# Reading a nanobody interface on a Telluribacter START domain

The surface in question belongs to a START domain-containing protein from Telluribacter. The binder, a nanobody of 123 residues, covers a helical stretch bearing tryptophan, methionine and lysines, along with neighboring loops rich in proline and aromatic side chains. All structures and binding changes here come from a computer model's assessment of predicted interfaces, with none measured.

Target sequence: MRSILLLIAFLILPVADDWEKEYTKNNIAVYTRNVDGSRFKSAKAETTYGSSWQNLQQMLFKPEIYSDLINNCESSEMVKAIDQDSFIAYLTFDSPWPFENRDVYIHFTSRMDNGNLVINLKEDESYDKKDEYVRIENLRGEWIINGSGGNTAASFTFFMNPGGSISPWMVNKKADVIVFNILLNIKNRL

Starting nanobody: QVQLQESGGGLVQAGGSLRLSCAASGQTNSIYAVGWFRQAPGKEREFVALIDSEEGTTYYADSVQGRFTISRDNAETTVYLQMNSLKPEDTAVYYCAAIIEDENDPDDFYFYWGQGTQVTVSS

The predicted pose of the binder on its target:
């Protein structure tokens, strides 16, 4: 009884984790947090869209558009449709000289969980590396999407190690901007 | 414009020490961070150490953590890399970089690079 009451109090405060608020801009709230065992931070952005959650899902299930959503993404394509809830996409990213460009294979899986559409992203390590790219490792992300009355609340959480020679400082300085721009670019297209 | 001049490279035996210097000149007030990068033959240029301009926070690659120390002389805009317990795999050309926020593309960094200084660690 006492333990349940304490747990309810923490569940009523959904940011009981160590997320630090960075800003709210264009109705997009942006957060960062440290990740145990990593010098790379995780970032989260949250907003509402004036479009249905099905419209957002349809957009997110077309990886060919990701190069329009992610500012340094040069190319993006679906490489395997597994089923109606999962696919693998391949993305490439431009890096400033003298750093090499990056690539990644991402496995997307979706499910309904307590009225939310949850889309998980994880790098797929089963693909051979390519000579012209540094393979991104330890990538993970999560969309949490809930819709009501033709509007959508969306949250996107993201973490990656870009591999190779890129400084954690460089990645962490831009982590908030990356998630902010993804949510903003979606807002401009929905 | 920013110009960078590295110095302090040379030949040293394994287990030895070297101190690199990076002197910045020109329009240095826009520098966001200064870092050291290195490039061995046949490999990409890689991050070694960085010090930011705001709080002087330092960052290190895993391969040099605990052996290398980056520091700054605030009066002269000079950044140092103290390299202790050197190993043959530390052999590379070491480049200083000044990192500037690109006002026209805030999602990206703009770099000024020095010409590099050779460090050779013999076994």
């Amino acid at each position: 009884m006492r333990s349940i009451l304490l747990l309810i109090a923490f569940l009523i405060l959904p940011v009981a984790d160590d997320w630090e608020k960075e800003y709210t801009k264009n109705n997009i709230a942006v957060y960062t947090r440290n990740v145990d065992g990593s010098r790379f931070k995780s970032a989260k952005a949250e907003t509402t869209y004036g479009s249905s959650w099905q419209n957002l899902q349809q957009m997110l299930f077309k990886p060919e558009i990701y190069s329009d959503l992610i500012n340094n993404c040069e190319s993006s394509e679906m490489v395997k449709a597994i089923d109606q809830d999962s696919f693998i996409a391949y993305l490439t990213f431009d890096s400033p000289w003298p750093f090499e460009n990056r690539d990644v294979y991402i496995h997307f899986t979706s499910r309904m969980d307590n009225g939310n559409l949850v889309i998980n992203l994880k790098e797929d390590e089963s693909y051979d590396k390519k000579d012209e790219y540094v393979r991104i490792e330890n990538l993970r992300g999560e969309w949490i999407i809930n819709g009501s009355g033709g509007n959508t609340a969306a949250s996107f959480t993201f973490f990656m190690n870009p591999g190779g020679s890129i400084s954690p400082w460089m990645v962490n300085k831009k982590a908030d901007v990356i998630v902010f721009n993804i949510l903003l670019n979606i807002k401009n297209r929905l | 414009q920013v110009q960078l001049q590295e110095s302090g490279g040379g030949l040293v035996q394994a287990g030895g020490s070297l101190r690199l210097s990076c002197a910045a000149s020109g329009q240095t007030n826009s520098i966001y961070a200064v870092g050291w990068f290195r490039q061995a033959p046949g490999k990409e240029r890689e991050f070694v150490a960085l010090i930011d301009s705001e709080e002087g926070t330092t960052y290190y690659a895993d391969s040099v953590q605990g052996r290398f120390t980056i520091s700054r002389d605030n009066a002269e805009t000079t950044v140092y890399l103290q390299m202790n317990s050197l190993k043959p795999e530390d052999t590379a050309v070491y480049y200083c970089a000044a990192i500037i926020e690109d006002e026209n593309d805030p999602d990206d960094f703009y770099f000024y690079w020095g010409q590099g200084t050779q460090v050779t660690v013999s076994s």

Numbering runs sequentially along each chain and follows no antibody scheme. At the start, the target's W169 is surrounded by binder residues Y32, A33, L50, Y59, I99 and F109, drawn from all three complementarity-determining regions (CDRs). The binder's framework lies against the target's W97, P98 and F99, and pairs its backbone with target S165.

Every mutation is in the binder. Each variant is built on, and compared with, the incumbent, meaning the best design so far.

## Variant 1

Problem: What happens when D107S puts a small, neutral side chain into CDR3?

Solution: Predicted binding is essentially unchanged, and the incumbent stays. Binder D107 hydrogen-bonds to the target's N71 and N181. Serine keeps the bond to N71, loses the one to N181 and rests against target V177. The trade appears even, suggesting that a negative charge is not required here.

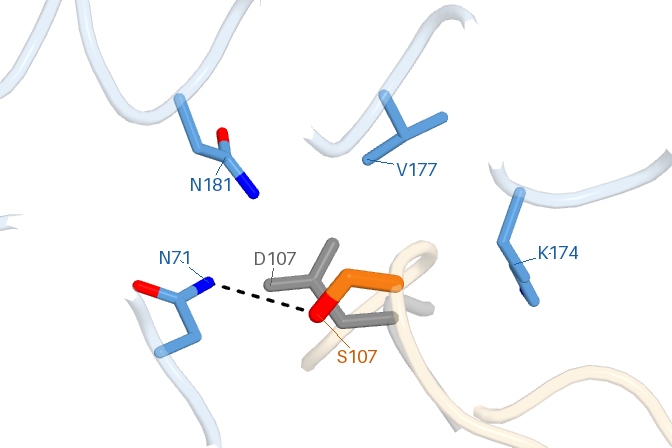
D107S near target N71, K174, V177 and N181, with the old side chain in gray, the new one in orange and target residues in blue. Throughout, dashed lines are the polar contacts of just the one model drawn; only those that persist from model to model count as bonds in the text.

## Variant 2

Problem: How does the binder fare with L50P and Y59N in CDR2, together with F109V in CDR3?

Solution: The predicted effect is negative, and the mutations are dropped. All three original residues touch target W169, and binder F109 also reaches the target's M170 and K174. The variant has no reliable modelled pose, so its contacts cannot be read. Removing so much nonpolar surface around the tryptophan is a plausible cause, but no single mutation can be blamed.

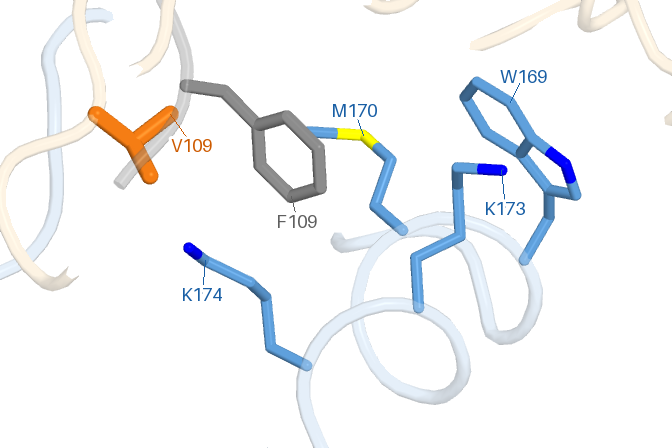
F109V with the target's W169, M170, K173 and K174.

## Variant 3

Problem: E55D shortens an acidic side chain in CDR2 by one carbon. What follows?

Solution: Predicted binding is improved, making this the new incumbent. Neither residue at position 55 holds a steady contact with the target. Elsewhere, binder D52 gains a hydrogen bond to target W169, while binder E44 meets target F99 and hydrogen-bonds to the backbone of target E100. The benefit may be indirect, though the contacts do not show how it arises.

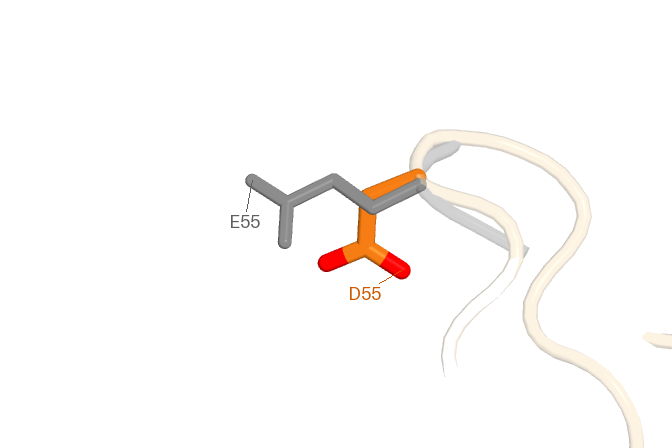
E55D, with no target residue near enough to draw.

## Variant 4

Problem: What is the effect of D107G, which removes a CDR3 side chain altogether?

Solution: The mutation reduces predicted binding and is not kept. Glycine cannot reproduce the aspartate's side-chain hydrogen bonds to the target's N71 and N181, and the model finds no dependable pose. In this version of the loop, those bonds may help hold CDR3 in place.

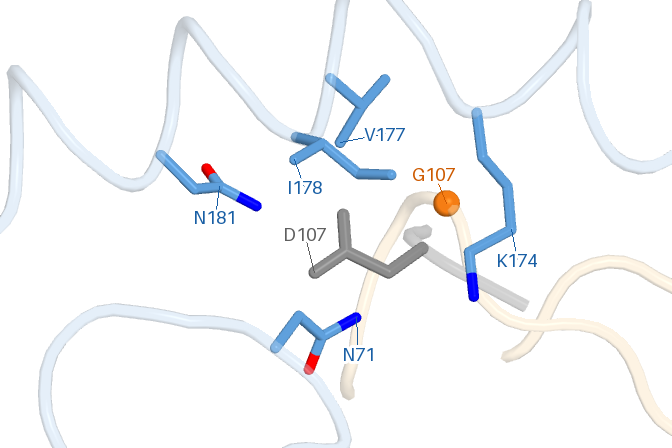
D107G alongside the target's N71, K174, V177, I178 and N181.

## Variant 5

Problem: Y32D in CDR1 arrives with E101F and E103R in CDR3. How does the combination perform?

Solution: The predicted effect is positive, and all three mutations are carried forward. Binder D32 still touches target W169 but gives up the tyrosine's contact with target K173. Binder F101 now lies against that lysine, whereas E101 only grazed target K174. Binder R103 forms a salt bridge with target D176, where the glutamate had no steady partner.

An aromatic ring suits a lysine's hydrocarbon stem, and arginine complements an acid, but the credit cannot be divided. The surroundings shift too: binder D108 gains packing and a salt bridge with target K174, while binder P106 loses its bond to that lysine, D107 its bond to target N181, and E44 its contact with target F99.

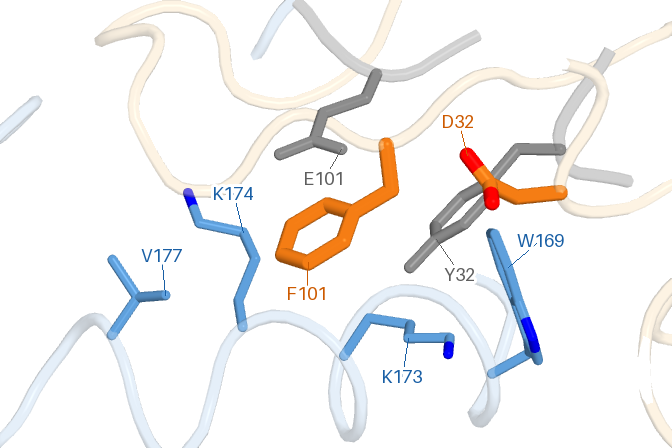
Y32D and E101F with the target's W169, K173, K174 and V177.

## Variant 6

Problem: Does it matter if D105N turns a CDR3 acid into an amide?

Solution: Predicted binding stays about level, so D105 remains. Neither side chain engages the target consistently, which probably explains why the charge matters little.

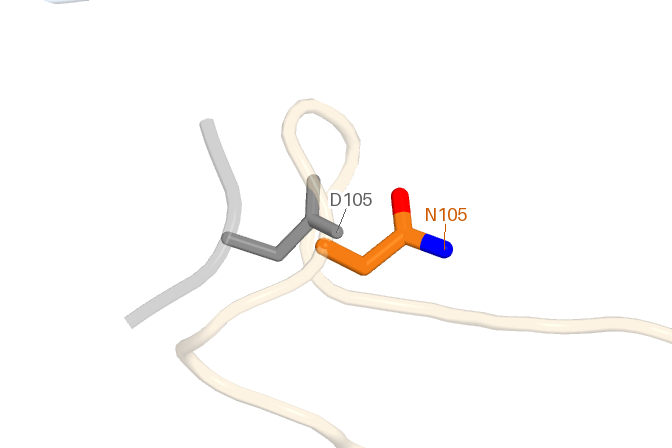
D105N, with no target residue within drawing range.

## Variant 7

Problem: What does D107G do when made in the present incumbent?

Solution: This time predicted binding is improved, and glycine is adopted. In this background, binder D107 has no steady target contact to lose. G107 brushes the target's K174 and V177, binder P106 gains a backbone hydrogen bond to target N181, and binder W113 reaches target F99. Binder D108 loses its packing against target K174 but keeps the salt bridge.

Glycine may let the loop settle differently now that the aspartate is idle. The contrast with variant 4 shows that a mutation's predicted effect depends on the sequence around it.

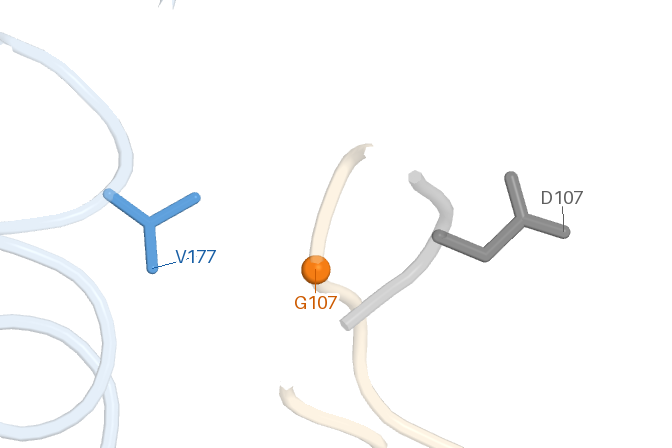
D107G near target V177, with the old binder laid onto the new pose.

## Variant 8

Problem: How does D102N, which neutralizes another CDR3 acid, compare with the incumbent?

Solution: There is no appreciable predicted effect, and the incumbent stands. Binder position 102 lacks a steady target partner as either aspartate or asparagine, so the interface seems indifferent to the swap.

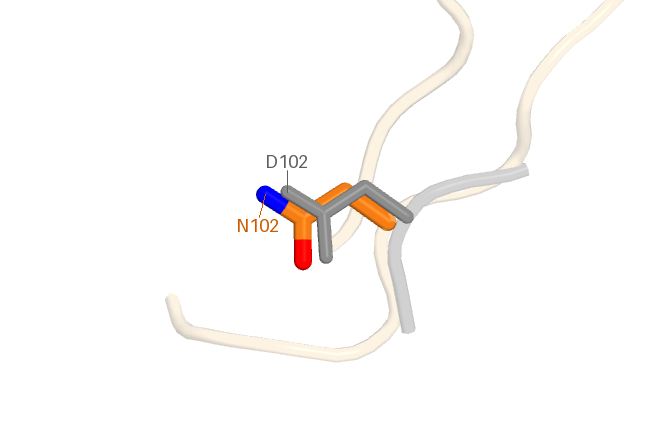
D102N, with no target residue close enough to show.

## Variant 9

Problem: D108T replaces a CDR3 acid with a branched, neutral residue. What is the result?

Solution: Predicted binding is sharply reduced, and D108 is retained. The aspartate's salt bridge to target K174 disappears, and threonine finds no lasting contact. Also lost are the links from binder R103 to target D176, binder P106 to target N181, and binder W113 to target F99. New contacts from binder R45 and W113 to target W97 do not compensate. Such widespread change suggests that threonine disturbs the placement of CDR3, beyond removing a charge pair.

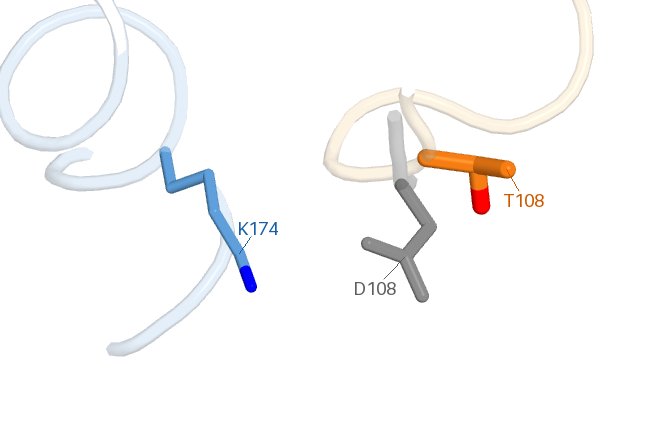
D108T beside target K174.

## Variant 10

Problem: What comes of L50G, which strips a side chain from CDR2?

Solution: The predicted effect is strongly negative, so leucine stays. Binder L50 rests against target W169, which glycine scarcely reaches. Binder D32 loses its contact with that tryptophan, D52 its hydrogen bond to it, and F47 its contact with target P168. The framework picks up contacts with the target's M170, W97 and S165, but these fall short. Leucine probably supplies a wall of the pocket holding the tryptophan.

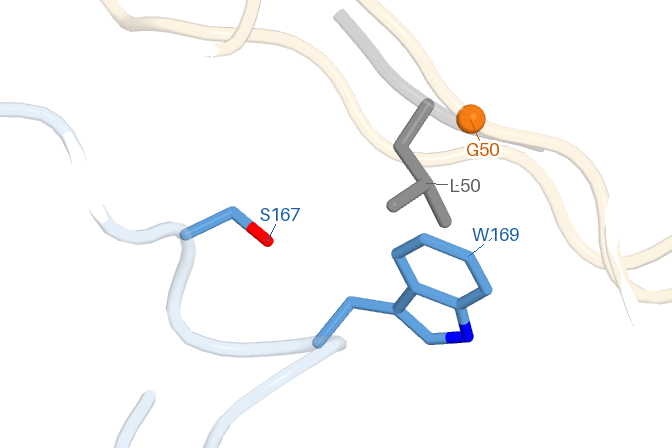
L50G with the target's S167 and W169.

## Variant 11

Problem: A33V adds two methyl groups to a CDR1 residue. How does the design respond?

Solution: Predicted binding is greatly reduced, and the mutation is discarded. Binder A33 sits directly against target W169, and with valine no trustworthy pose emerges. Crowding is a reasonable inference: a branched side chain may take up room that the tryptophan needs.

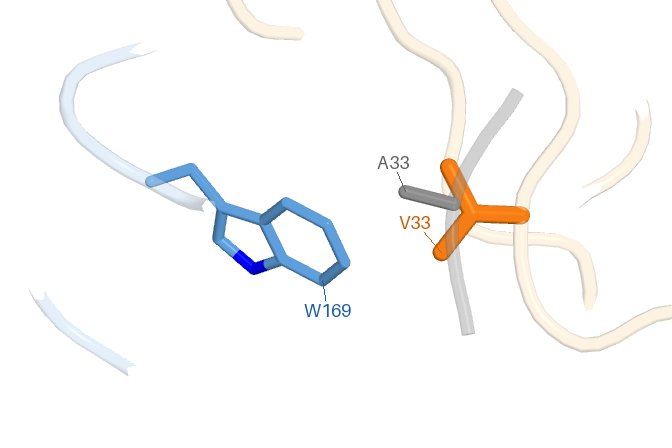
A33V next to target W169.

## Variant 12

Problem: P106G exchanges a rigid CDR3 residue for a flexible one. What is the outcome?

Solution: The predicted effect is positive, and this variant becomes the incumbent. Proline touches target N71 and makes a backbone hydrogen bond to target N181, while glycine only skims these residues and the target's K174 and V177. However, binder G107 gains a backbone hydrogen bond to target K174, and binder W113 gains contact with target W97.

Consecutive glycines may let the backbone fit the helix better. Binder D108 loses its salt bridge to target K174 along the way, so that pairing is not indispensable.

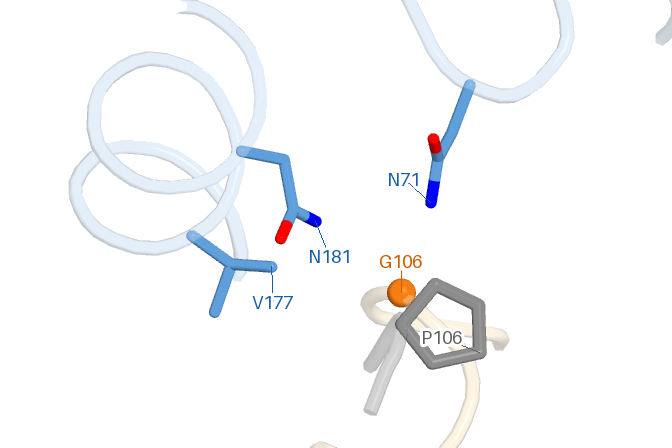
P106G with the target's N71, V177 and N181.

## Variant 13

Problem: With glycines at CDR3 positions 106 and 107, what does D102N do?

Solution: Once again predicted binding is effectively unchanged, and aspartate stays. As in variant 8, neither residue makes steady contact with the target.

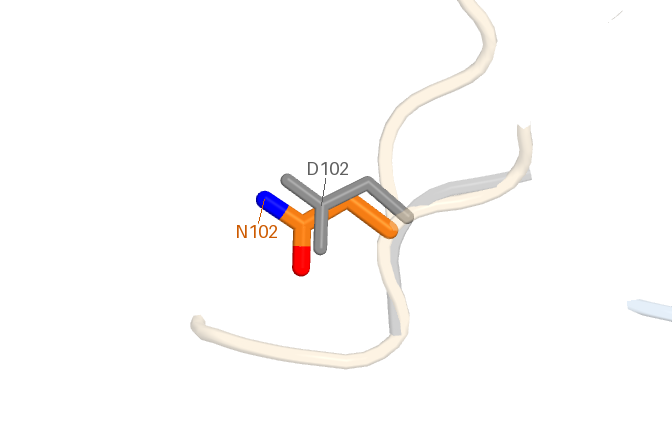
D102N in the current incumbent, with no target residue near enough to appear.

## Variant 14

Problem: How does G107Y, placing a large aromatic ring in CDR3, affect the design?

Solution: It has a negative predicted effect and is set aside. Tyrosine lies against target V177, but the backbone hydrogen bond to target K174 is gone. Binder R103 comes close to the like-charged target K173, and binder E44 loses its bond to the backbone of target E100. The ring may displace the loop, costing more than its packing returns.

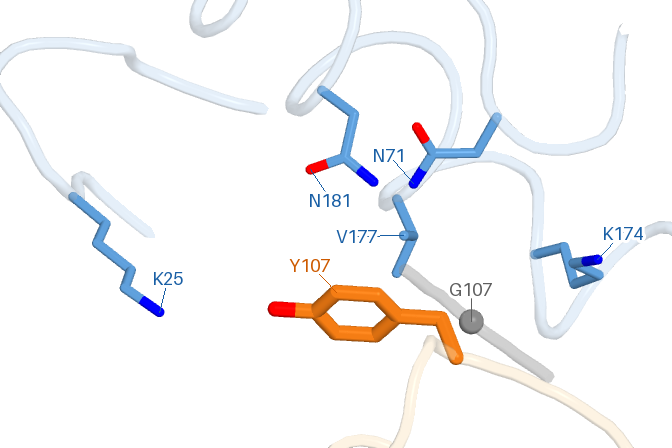
G107Y among the target's K25, N71, K174, V177 and N181.

## Variant 15

Problem: What happens when T57S in CDR2 is combined with R103K and Y110E in CDR3?

Solution: Together they reduce predicted binding, and none is kept. Binder K103 preserves the salt bridge to target D176 and adds contact with target V177. Positions 57 and 110 have no steady target contact before or after. Binder E44 loses packing against target S165, as does binder D52 against target W169. The contacts do not reveal which mutation is responsible.

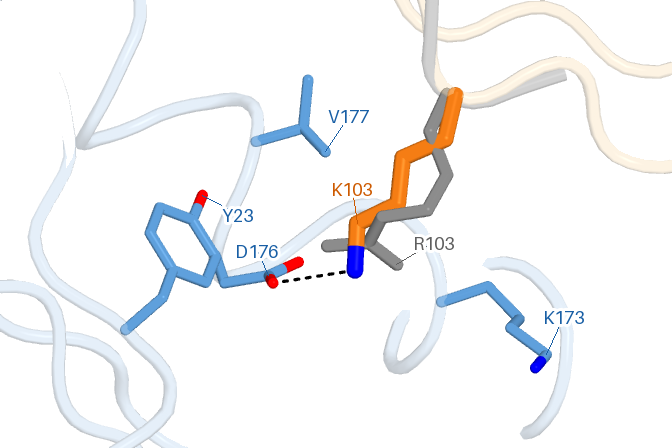
R103K with the target's Y23, K173, D176 and V177.

## Variant 16

Problem: What is the consequence of S30G, which removes a small polar side chain from CDR1?

Solution: Predicted binding is much the same, and the incumbent holds. Neither serine nor glycine has a consistent target contact, so there is apparently little to gain or lose.

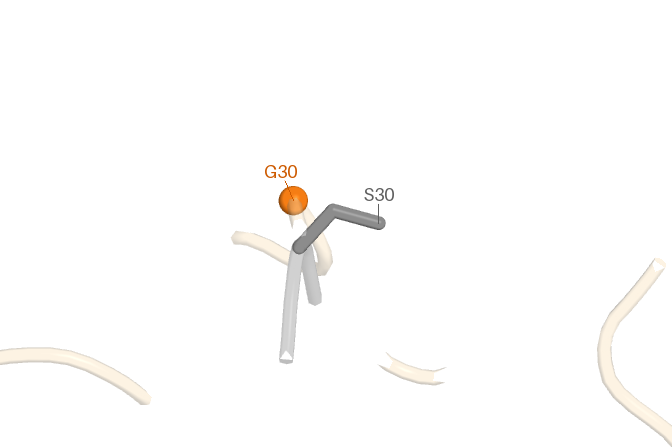
S30G, with no target residue close enough to include.

## Variant 17

Problem: F111I trades an aromatic CDR3 side chain for an aliphatic one. How does it fare?

Solution: The predicted effect is about neutral, and phenylalanine is retained. Binder F111 presses against the target's F99 and M170, which isoleucine touches only lightly. Binder I99 gains contact with target M170, perhaps making up the difference, while binder E44 loses its hydrogen bond and packing with target S165.

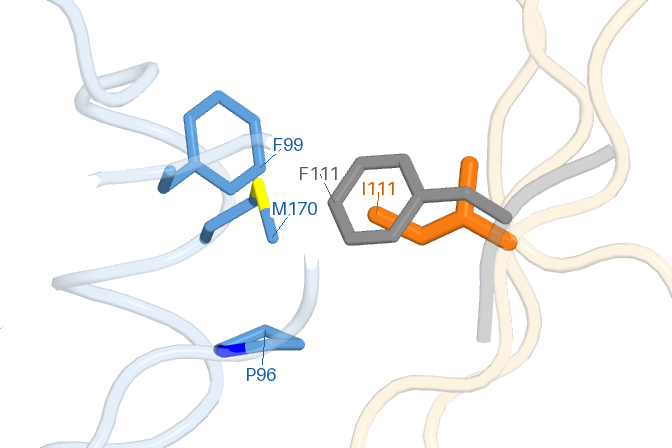
F111I with the target's P96, F99 and M170.

## The final design

The best design overall is variant 12, carrying Y32D, E55D, E101F, E103R, P106G and D107G. Its predicted binding is greatly improved over the start, and its interface is modelled with confidence.

Final nanobody: QVQLQESGGGLVQAGGSLRLSCAASGQTNSIDAVGWFRQAPGKEREFVALIDSEDGTTYYADSVQGRFTISRDNAETTVYLQMNSLKPEDTAVYYCAAIIFDRNDGGDFYFYWGQGTQVTVSS

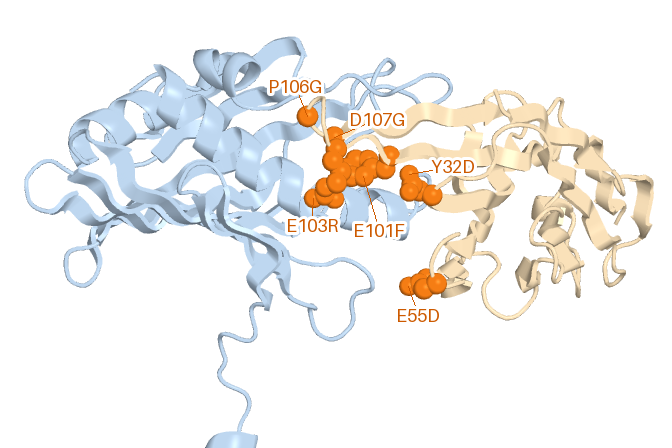
The whole final complex, with the target in pale blue, the binder in pale orange and side chains that differ from the start as orange spheres.

## What this target wants from a binder

Above all, the predictions favor a close-fitting pocket for target W169. That means a small alanine at binder position 33, nonpolar bulk at L50, support from Y59, I99 and F109, and a hydrogen bond from D52.

Along the target's K173, K174 and D176, they favor an aromatic residue at binder position 101 and a positive one at 103, although these were introduced only as part of a group. In that setting, glycines at binder positions 106 and 107 are preferred, and aspartate is favored over threonine at 108.

The modelled framework carries much of the rest. Binder F37, R45 and W113 cover the target's W97, P98 and F99, helped by CDR3 position 111, where isoleucine is also tolerated. Binder F47 pairs its backbone with target S165, and the acidic binder residues E44 and D62 form salt bridges with target R102 and R39, respectively.

The predictions argue against enlarging binder position 33, hollowing out 50, putting tyrosine at 107 or threonine at 108, and removing several of the tryptophan's neighbors at once.